Biochemist: The target is a LysR family transcriptional regulator from the Asgard group, possibly just one domain, and the binder is a nanobody.

Target: MSSSDEVLAKVAPEWKLWLEYDGEYVFGPGAYAILKSIDEEGTITAGAAALDMSYRYAWGIVKDIEKKLGVRILETYRGGNVGGGGAKITPEGRKLMNLFAAAKNKLESATADFRNES

Starting design: QVQLVESGGGLVQAGGSLRLSCAASGFTSDDYYMHWYRQAPGKEREWVAAIDSKDGDTHYADSVKGRFTISRDNAKNTVYLQMNSLKPEDTAVYYCNVEILEEDGEIYSYWGQGTQVTVSA

Predicted starting complex, target first:
Amino acid sequence: MSSSDEVLAKVAPEWKLWLEYDGEYVFGPGAYAILKSIDEEGTITAGAAALDMSYRYAWGIVKDIEKKLGVRILETYRGGNVGGGGAKITPEGRKLMNLFAAAKNKLESATADFRNES
Amino acid sequence: QVQLVESGGGLVQAGGSLRLSCAASGFTSDDYYMHWYRQAPGKEREWVAAIDSKDGDTHYADSVKGRFTISRDNAKNTVYLQMNSLKPEDTAVYYCNVEILEEDGEIYSYWGQGTQVTVSA
Repeated sequence: MSSSDEVLAKVAPEWKLWLEYDGEYVFGPGAYAILKSIDEEGTITAGAAALDMSYRYAWGIVKDIEKKLGVRILETYRGGNVGGGGAKITPEGRKLMNLFAAAKNKLESATADFRNES
Repeated sequence: QVQLVESGGGLVQAGGSLRLSCAASGFTSDDYYMHWYRQAPGKEREWVAAIDSKDGDTHYADSVKGRFTISRDNAKNTVYLQMNSLKPEDTAVYYCNVEILEEDGEIYSYWGQGTQVTVSA
């Protein structure tokens, strides 16, 4: 087996995943990470900090998605009634996260056999 | 203490127009989003529109795009919802909501008491 055959045997397919609405990009890995982090941490500020980004940037990403889709994907707690601020993923936000995760899992499964060289 | 007071609701025939107002007070932050929501009897609360305080950027639910316009008057700290081409399906209690960045670095949500809009056929 030639050394070029050894190199080419290690080549494997990769992919990128995003969601579109009306032909426009609306949701990708960054958005998924932000929403997942907010869901786990309970606030936008803590969720953003866990990803080493500003909360204003994270909030802006969420608002851009909401603008493109015309729905809320994240709602905040009422002021004064809960210890500190809080954020909750809406049912629509949950559906987007679930769609992205399901699609990601299918792509990972579809490409897994190509990486099994050793 | 944050207070939001809606006004301008009423009875209107289909095809008509109404302008809702939301007077906001009790906060000093300039980094907030103002929203309109609505809730028809027996249905879940539905988001309608939003406006960003910093750049005036506006967002709309698909069901109201082209018919409703959100705007604000910084001098009066008031947000408006101009509702044109009203349909019976627009009948609901309309709520004002604000999301405010407060001094502790967190974002808080506050609600008004609502104003009734009724659109007759």

How does it sit?

Structural biologist: Every structure and effect here is computed, not measured, and numbering is sequential along each chain. CDR1 and CDR2 meet a target helix bearing R56, W59, K63 and K67. In CDR3, E99 forms salt bridges with target K63 and R72, I107 nestles against target I44, Y55 and W59, and S109 makes backbone hydrogen bonds with target Y77 and G79. Framework Y37 and W47 contact target R72. This design is our first reference.

Biochemist: Which is predicted to bind more tightly, the Y33T, Y108K, Y110L variant or the reference?

Structural biologist: The reference. The variant has no reliable pose. It gives up three tyrosines: CDR1's Y33 against target W59 and K63, and CDR3's Y108 and Y110 against the glycine-rich target loop. Any of those losses could matter.

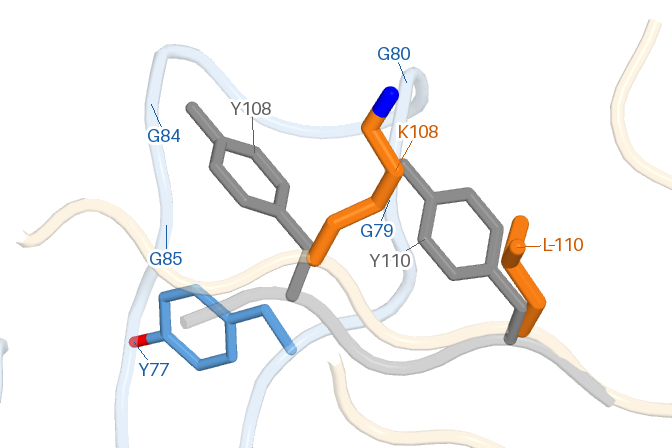
Y108K and Y110L overlaid on the reference pose near target Y77, G79 and G85, with old side chains gray, new ones orange and target residues blue. Only one of the repeated predictions is pictured each time, with dashes for its possible hydrogen bonds; the discussion ignores those that don't recur across predictions.

Biochemist: Does D31E, Y33R, S109Y tighten predicted binding?

Structural biologist: No, it is predicted to weaken, again without a dependable pose. Arginine at 33 might repel target K63, and tyrosine might crowd S109's place beside target T76. E31 keeps the charge D31 offers target R56, but the effects are inseparable.

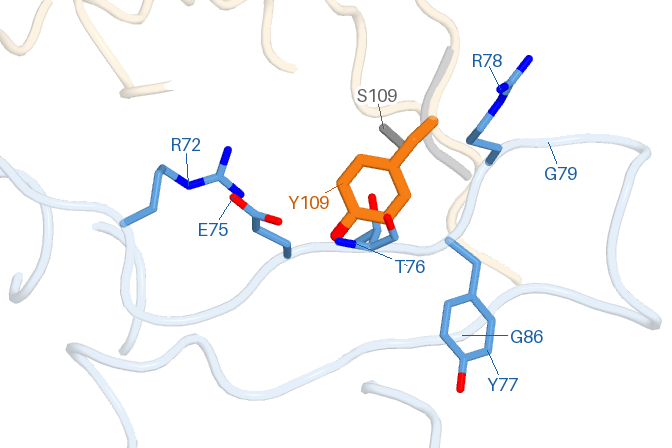
S109Y overlaid on the reference pose near target T76, Y77 and G79.

Biochemist: Does H59W leave predicted affinity intact?

Structural biologist: It actually rises greatly in the model, making this the reference. The CDR2 histidine touches target K63 and K67; tryptophan rests on K67 alone, its broad ring plausibly suiting the lysine's hydrocarbon stem. Binder H35 and Y37 also gain contacts with target R72 and E75, respectively.

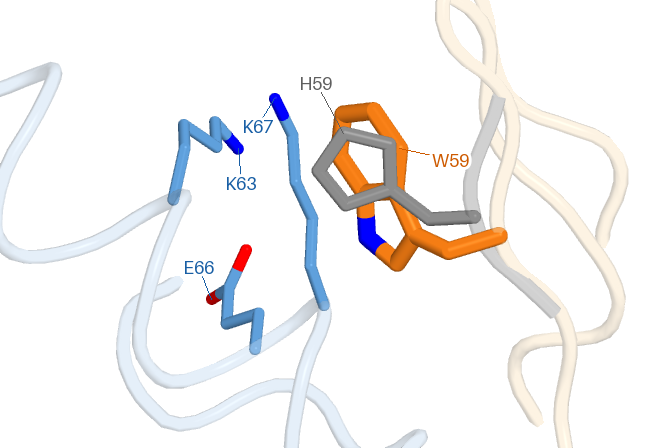
H59W beside target K63, E66 and K67.

Biochemist: How does G105E fare?

Structural biologist: About equally in the prediction, so the reference stays. Either residue at this CDR3 position only grazes target T45.

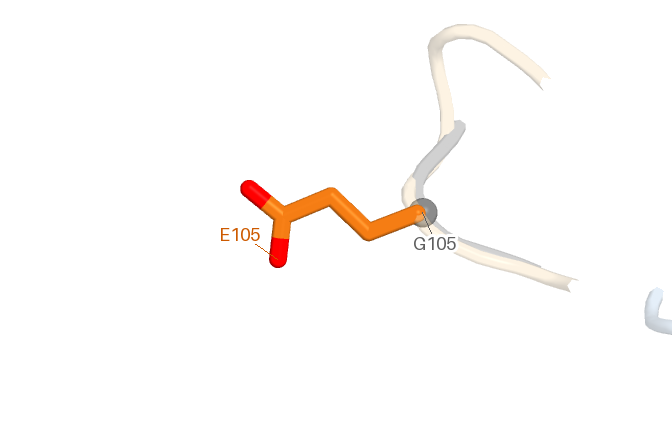
G105E, with no target residue close enough to draw.

Biochemist: Between Y108A and the reference, which should bind more tightly?

Structural biologist: Y108A is predicted to, and becomes the reference. Tyrosine lies against target G79, G84 and G85, whereas alanine hardly reaches the target. However, binder G105 and E106 gain hydrogen bonds to target T45 and T43, so removing the ring may let CDR3 settle better.

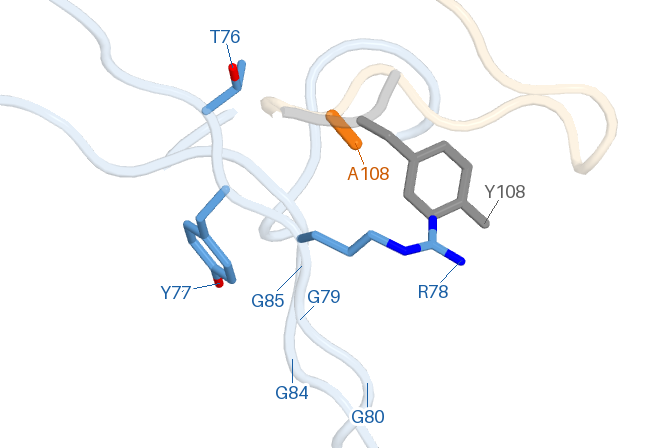
Y108A near target T76, Y77, R78, G79 and G85.

Biochemist: Is D31Y, L101R, E106D predicted to bind more tightly?

Structural biologist: Yes, it is, and all three carry forward. Y31 trades a salt bridge with target R56 for packing against Y55, R56 and W59, plus a hydrogen bond to R56's backbone. Binder D30 takes over the salt bridge. In CDR3, the longer R101 keeps leucine's contact with target Y55 and adds T45, while D106 hydrogen-bonds to target T45 as well as T43. No single replacement can take the credit.

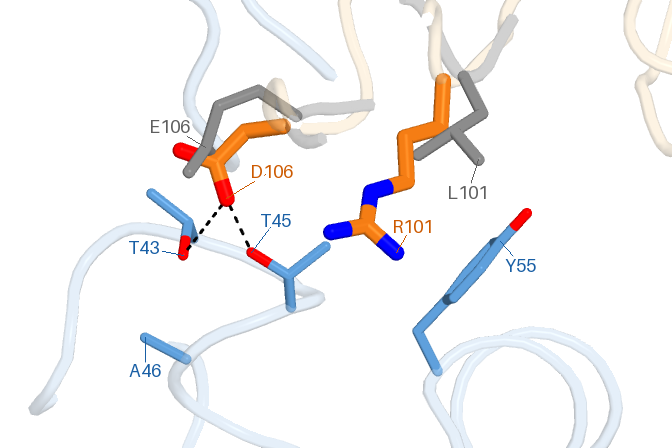
E106D and L101R beside target T43, T45 and Y55.

Biochemist: Does predicted affinity survive Y31M, I107D, A108F?

Structural biologist: No, it drops sharply in the model, and we keep the reference. M31 loses target Y55 and the backbone hydrogen bond, and F108 makes only glancing contact. D107 leaves isoleucine's hydrophobic niche, and neighboring D106 loses both target threonines. Charge in that niche is a plausible culprit, though not isolated.

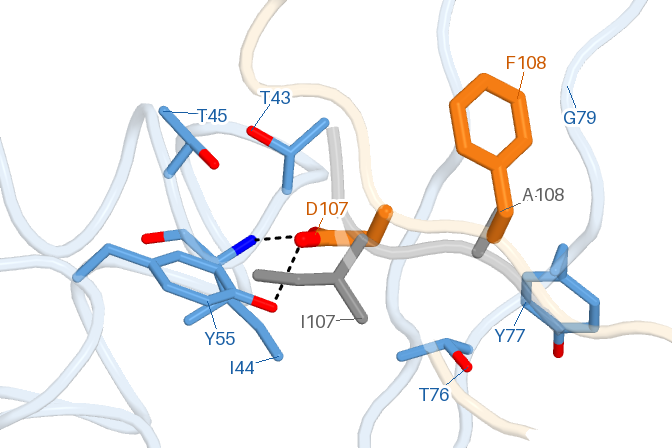
I107D and A108F near target I44, Y55, T76 and Y77.

Biochemist: How does I107V compare?

Structural biologist: It is predicted to be about level, and is not adopted. Valine retains target I44, Y55 and W59 but loses T76, and binder S109 loses its backbone bonds to target Y77 and G79. A smaller branched hydrophobe apparently suffices.

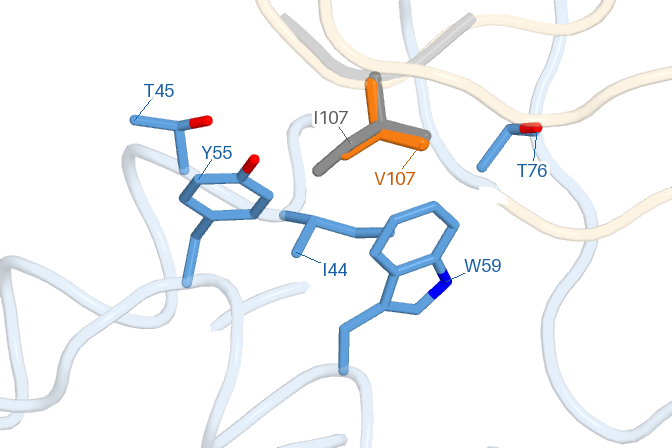
I107V among target I44, Y55, W59 and T76.

Biochemist: Which has the higher predicted affinity, Y31W, Y32L, I107V or the reference?

Structural biologist: The reference, by far. W31 finds no stable contact in place of tyrosine's, and binder D30 loses target R56. Position 32 only brushes the target either way, and V107 keeps its niche. Since valine alone is tolerated, I suspect the CDR1 pair.

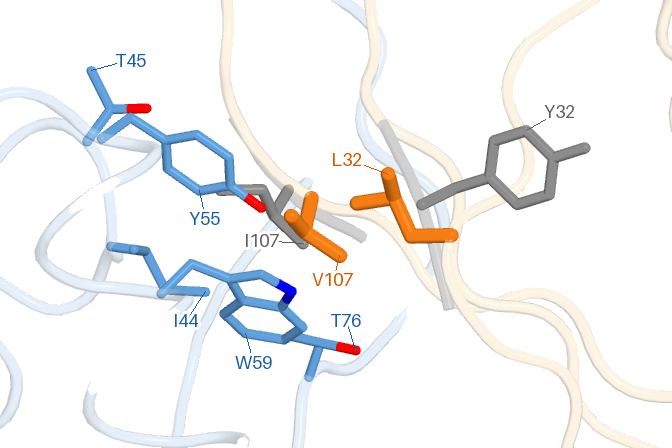
I107V and Y32L near target I44, Y55 and W59.

Biochemist: Does H35Y, W59Y, S109L strengthen modelled binding?

Structural biologist: No, modelled binding is much weaker, with no trustworthy pose. These alter the binder's contacts with target R72, K67 and T76, respectively. Leucine lacks serine's hydrogen-bonding hydroxyl and may crowd the strand, but any of the three could be responsible.

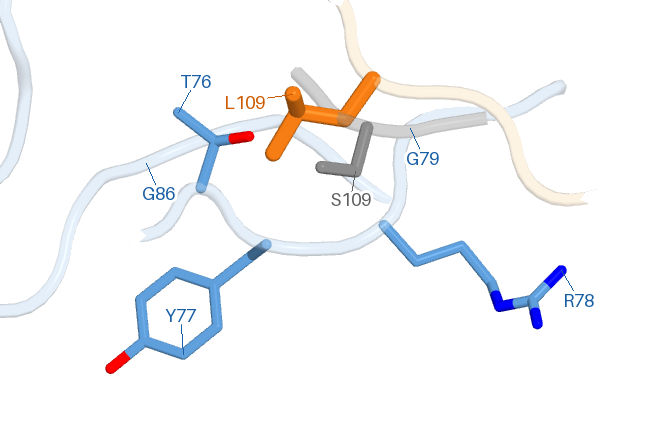
S109L overlaid on the reference pose near target T76, Y77 and G79.

Biochemist: On the present reference, does G105E preserve predicted affinity?

Structural biologist: Yes, it is about unchanged in the model, and glycine stays. Glutamate finds no lasting partner. Binder S109 loses its backbone bonds to target Y77 and G79, while A108 and Y110 gain packing on target R78, perhaps compensating.

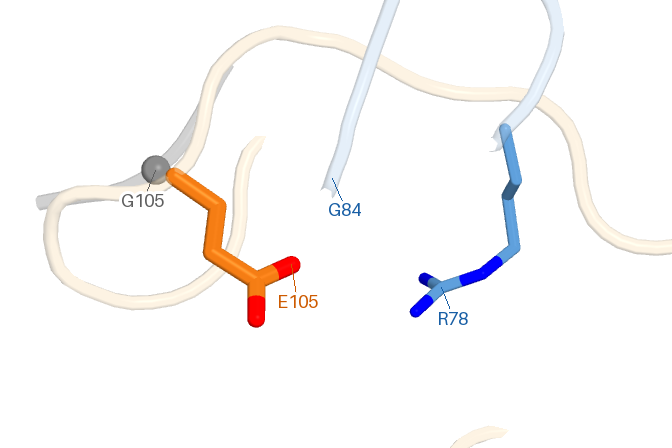
G105E near target R78 and G84.

Biochemist: How does D52S fare?

Structural biologist: About equally by prediction, so it is not kept. This CDR2 aspartate now only skims target K67, and serine makes no consistent contact, so little seems to be at stake.

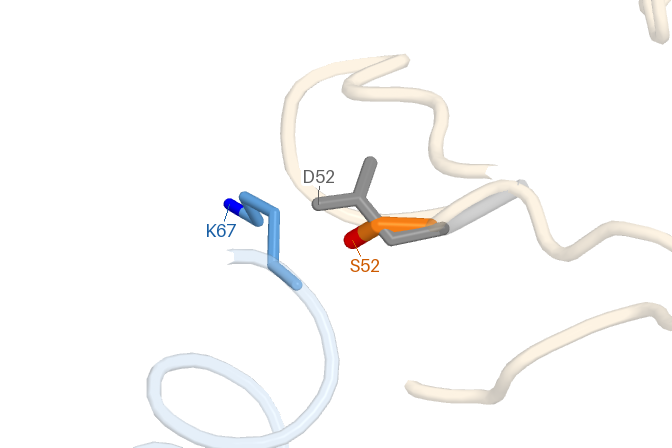
D52S near target K67.

Biochemist: Compare the binder reversion W59H with the reference: which is expected to bind more tightly?

Structural biologist: The reference is. Histidine still lies on target K67 and even adds a hydrogen bond to its backbone. Tryptophan's larger surface seems to be worth more.

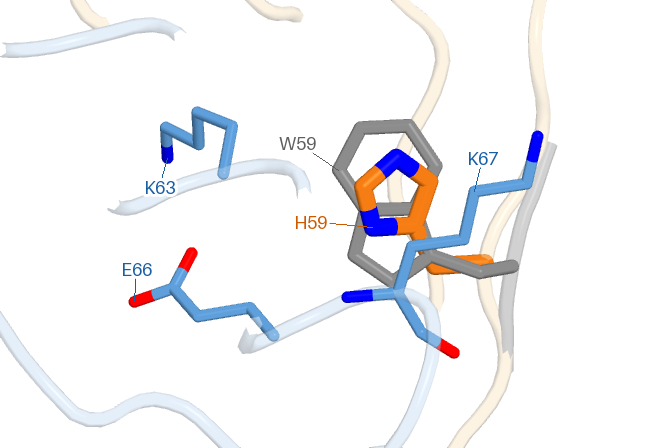
W59H beside target K63, E66 and K67.

Biochemist: Does E99Y give tighter predicted binding?

Structural biologist: No, far weaker in the prediction, with no credible pose. Glutamate bridges target K63 and R72, hydrogen-bonds to T76 and touches target W59. A bulky, neutral ring cannot form those salt bridges and may not fit.

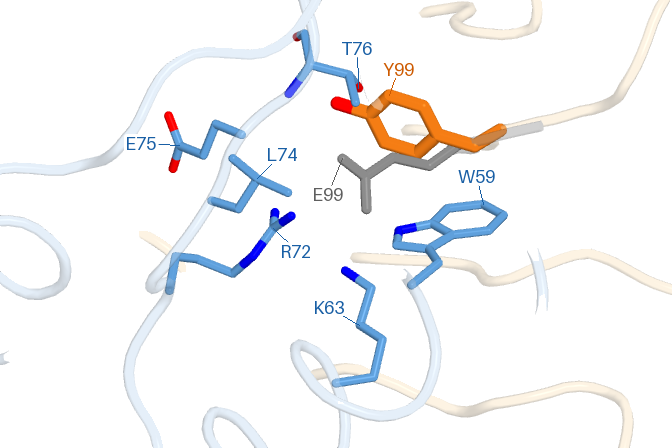
E99Y overlaid on the reference pose among target W59, K63, R72 and T76.

Biochemist: Does I107Y leave modelled affinity intact?

Structural biologist: No, modelled affinity falls steeply. Tyrosine reaches more of the target, hydrogen-bonding to the backbone of G86 and A87, but loses target W59. Binder D30, R101 and S109 each lose a contact too. The ring may be too large to sit where isoleucine does.

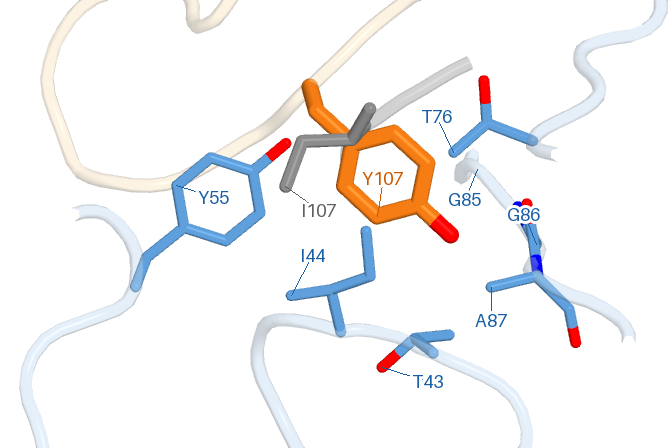
I107Y among target I44, Y55, T76, G86 and A87.

Biochemist: Briefly, how does Y31Q, Y33Q, E99Q fare?

Structural biologist: Much worse in the prediction, and its pose is uncertain. Two rings on the target helix disappear, along with the charge facing target K63 and R72. Glutamine nearly matches glutamate's shape, but we cannot isolate charge here.

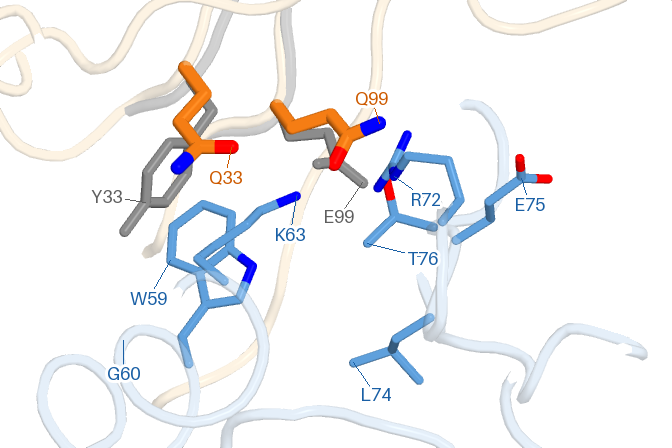
E99Q and Y33Q overlaid on the reference pose near target W59, K63 and R72.

Biochemist: Y33F or the reference: which is predicted to bind more tightly?

Structural biologist: Neither; they look equivalent in the model, and tyrosine stays. Phenylalanine keeps the packing against target W59 and K63, so the hydroxyl appears dispensable.

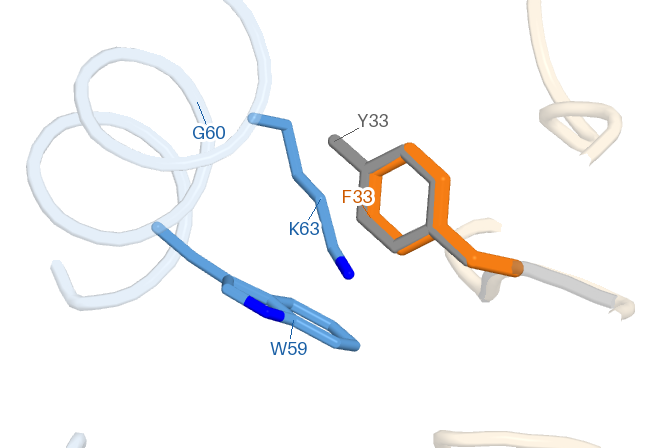
Y33F beside target W59, G60 and K63.

Biochemist: Which design is best overall?

Structural biologist: The one carrying D31Y, H59W, L101R, E106D and Y108A. It is predicted to bind far better than the start, with a confidently modelled interface.

Final design: QVQLVESGGGLVQAGGSLRLSCAASGFTSDYYYMHWYRQAPGKEREWVAAIDSKDGDTWYADSVKGRFTISRDNAKNTVYLQMNSLKPEDTAVYYCNVEIREEDGDIASYWGQGTQVTVSA

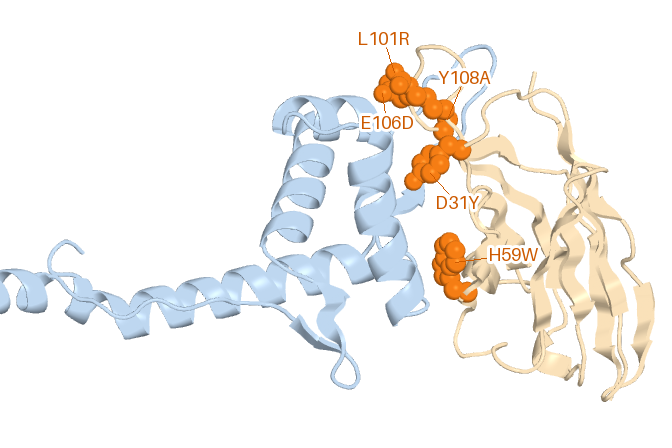
The whole final complex, with the target pale blue, the binder pale orange and side chains that differ from the start as orange spheres.

Biochemist: What does this target want from a binder?

Structural biologist: The predictions favor glutamate at binder position 99 between target K63 and R72, tryptophan at binder 59 over target K67, and isoleucine or valine at 107 against target I44, Y55 and W59. They favor alanine over tyrosine at 108, and accept tyrosine or phenylalanine at 33. Binder Y31, R101 and D106 are favored as a set. Serine at 109 looks worth keeping, although it only changes alongside other residues, while 52 and 105 tolerate the replacements tried.

The predictions argue against tyrosine at 99 or 107 and, less certainly, against charge at 107, bulk at 109 or losing the ring at 33. Extra contacts alone do not guarantee better predicted binding.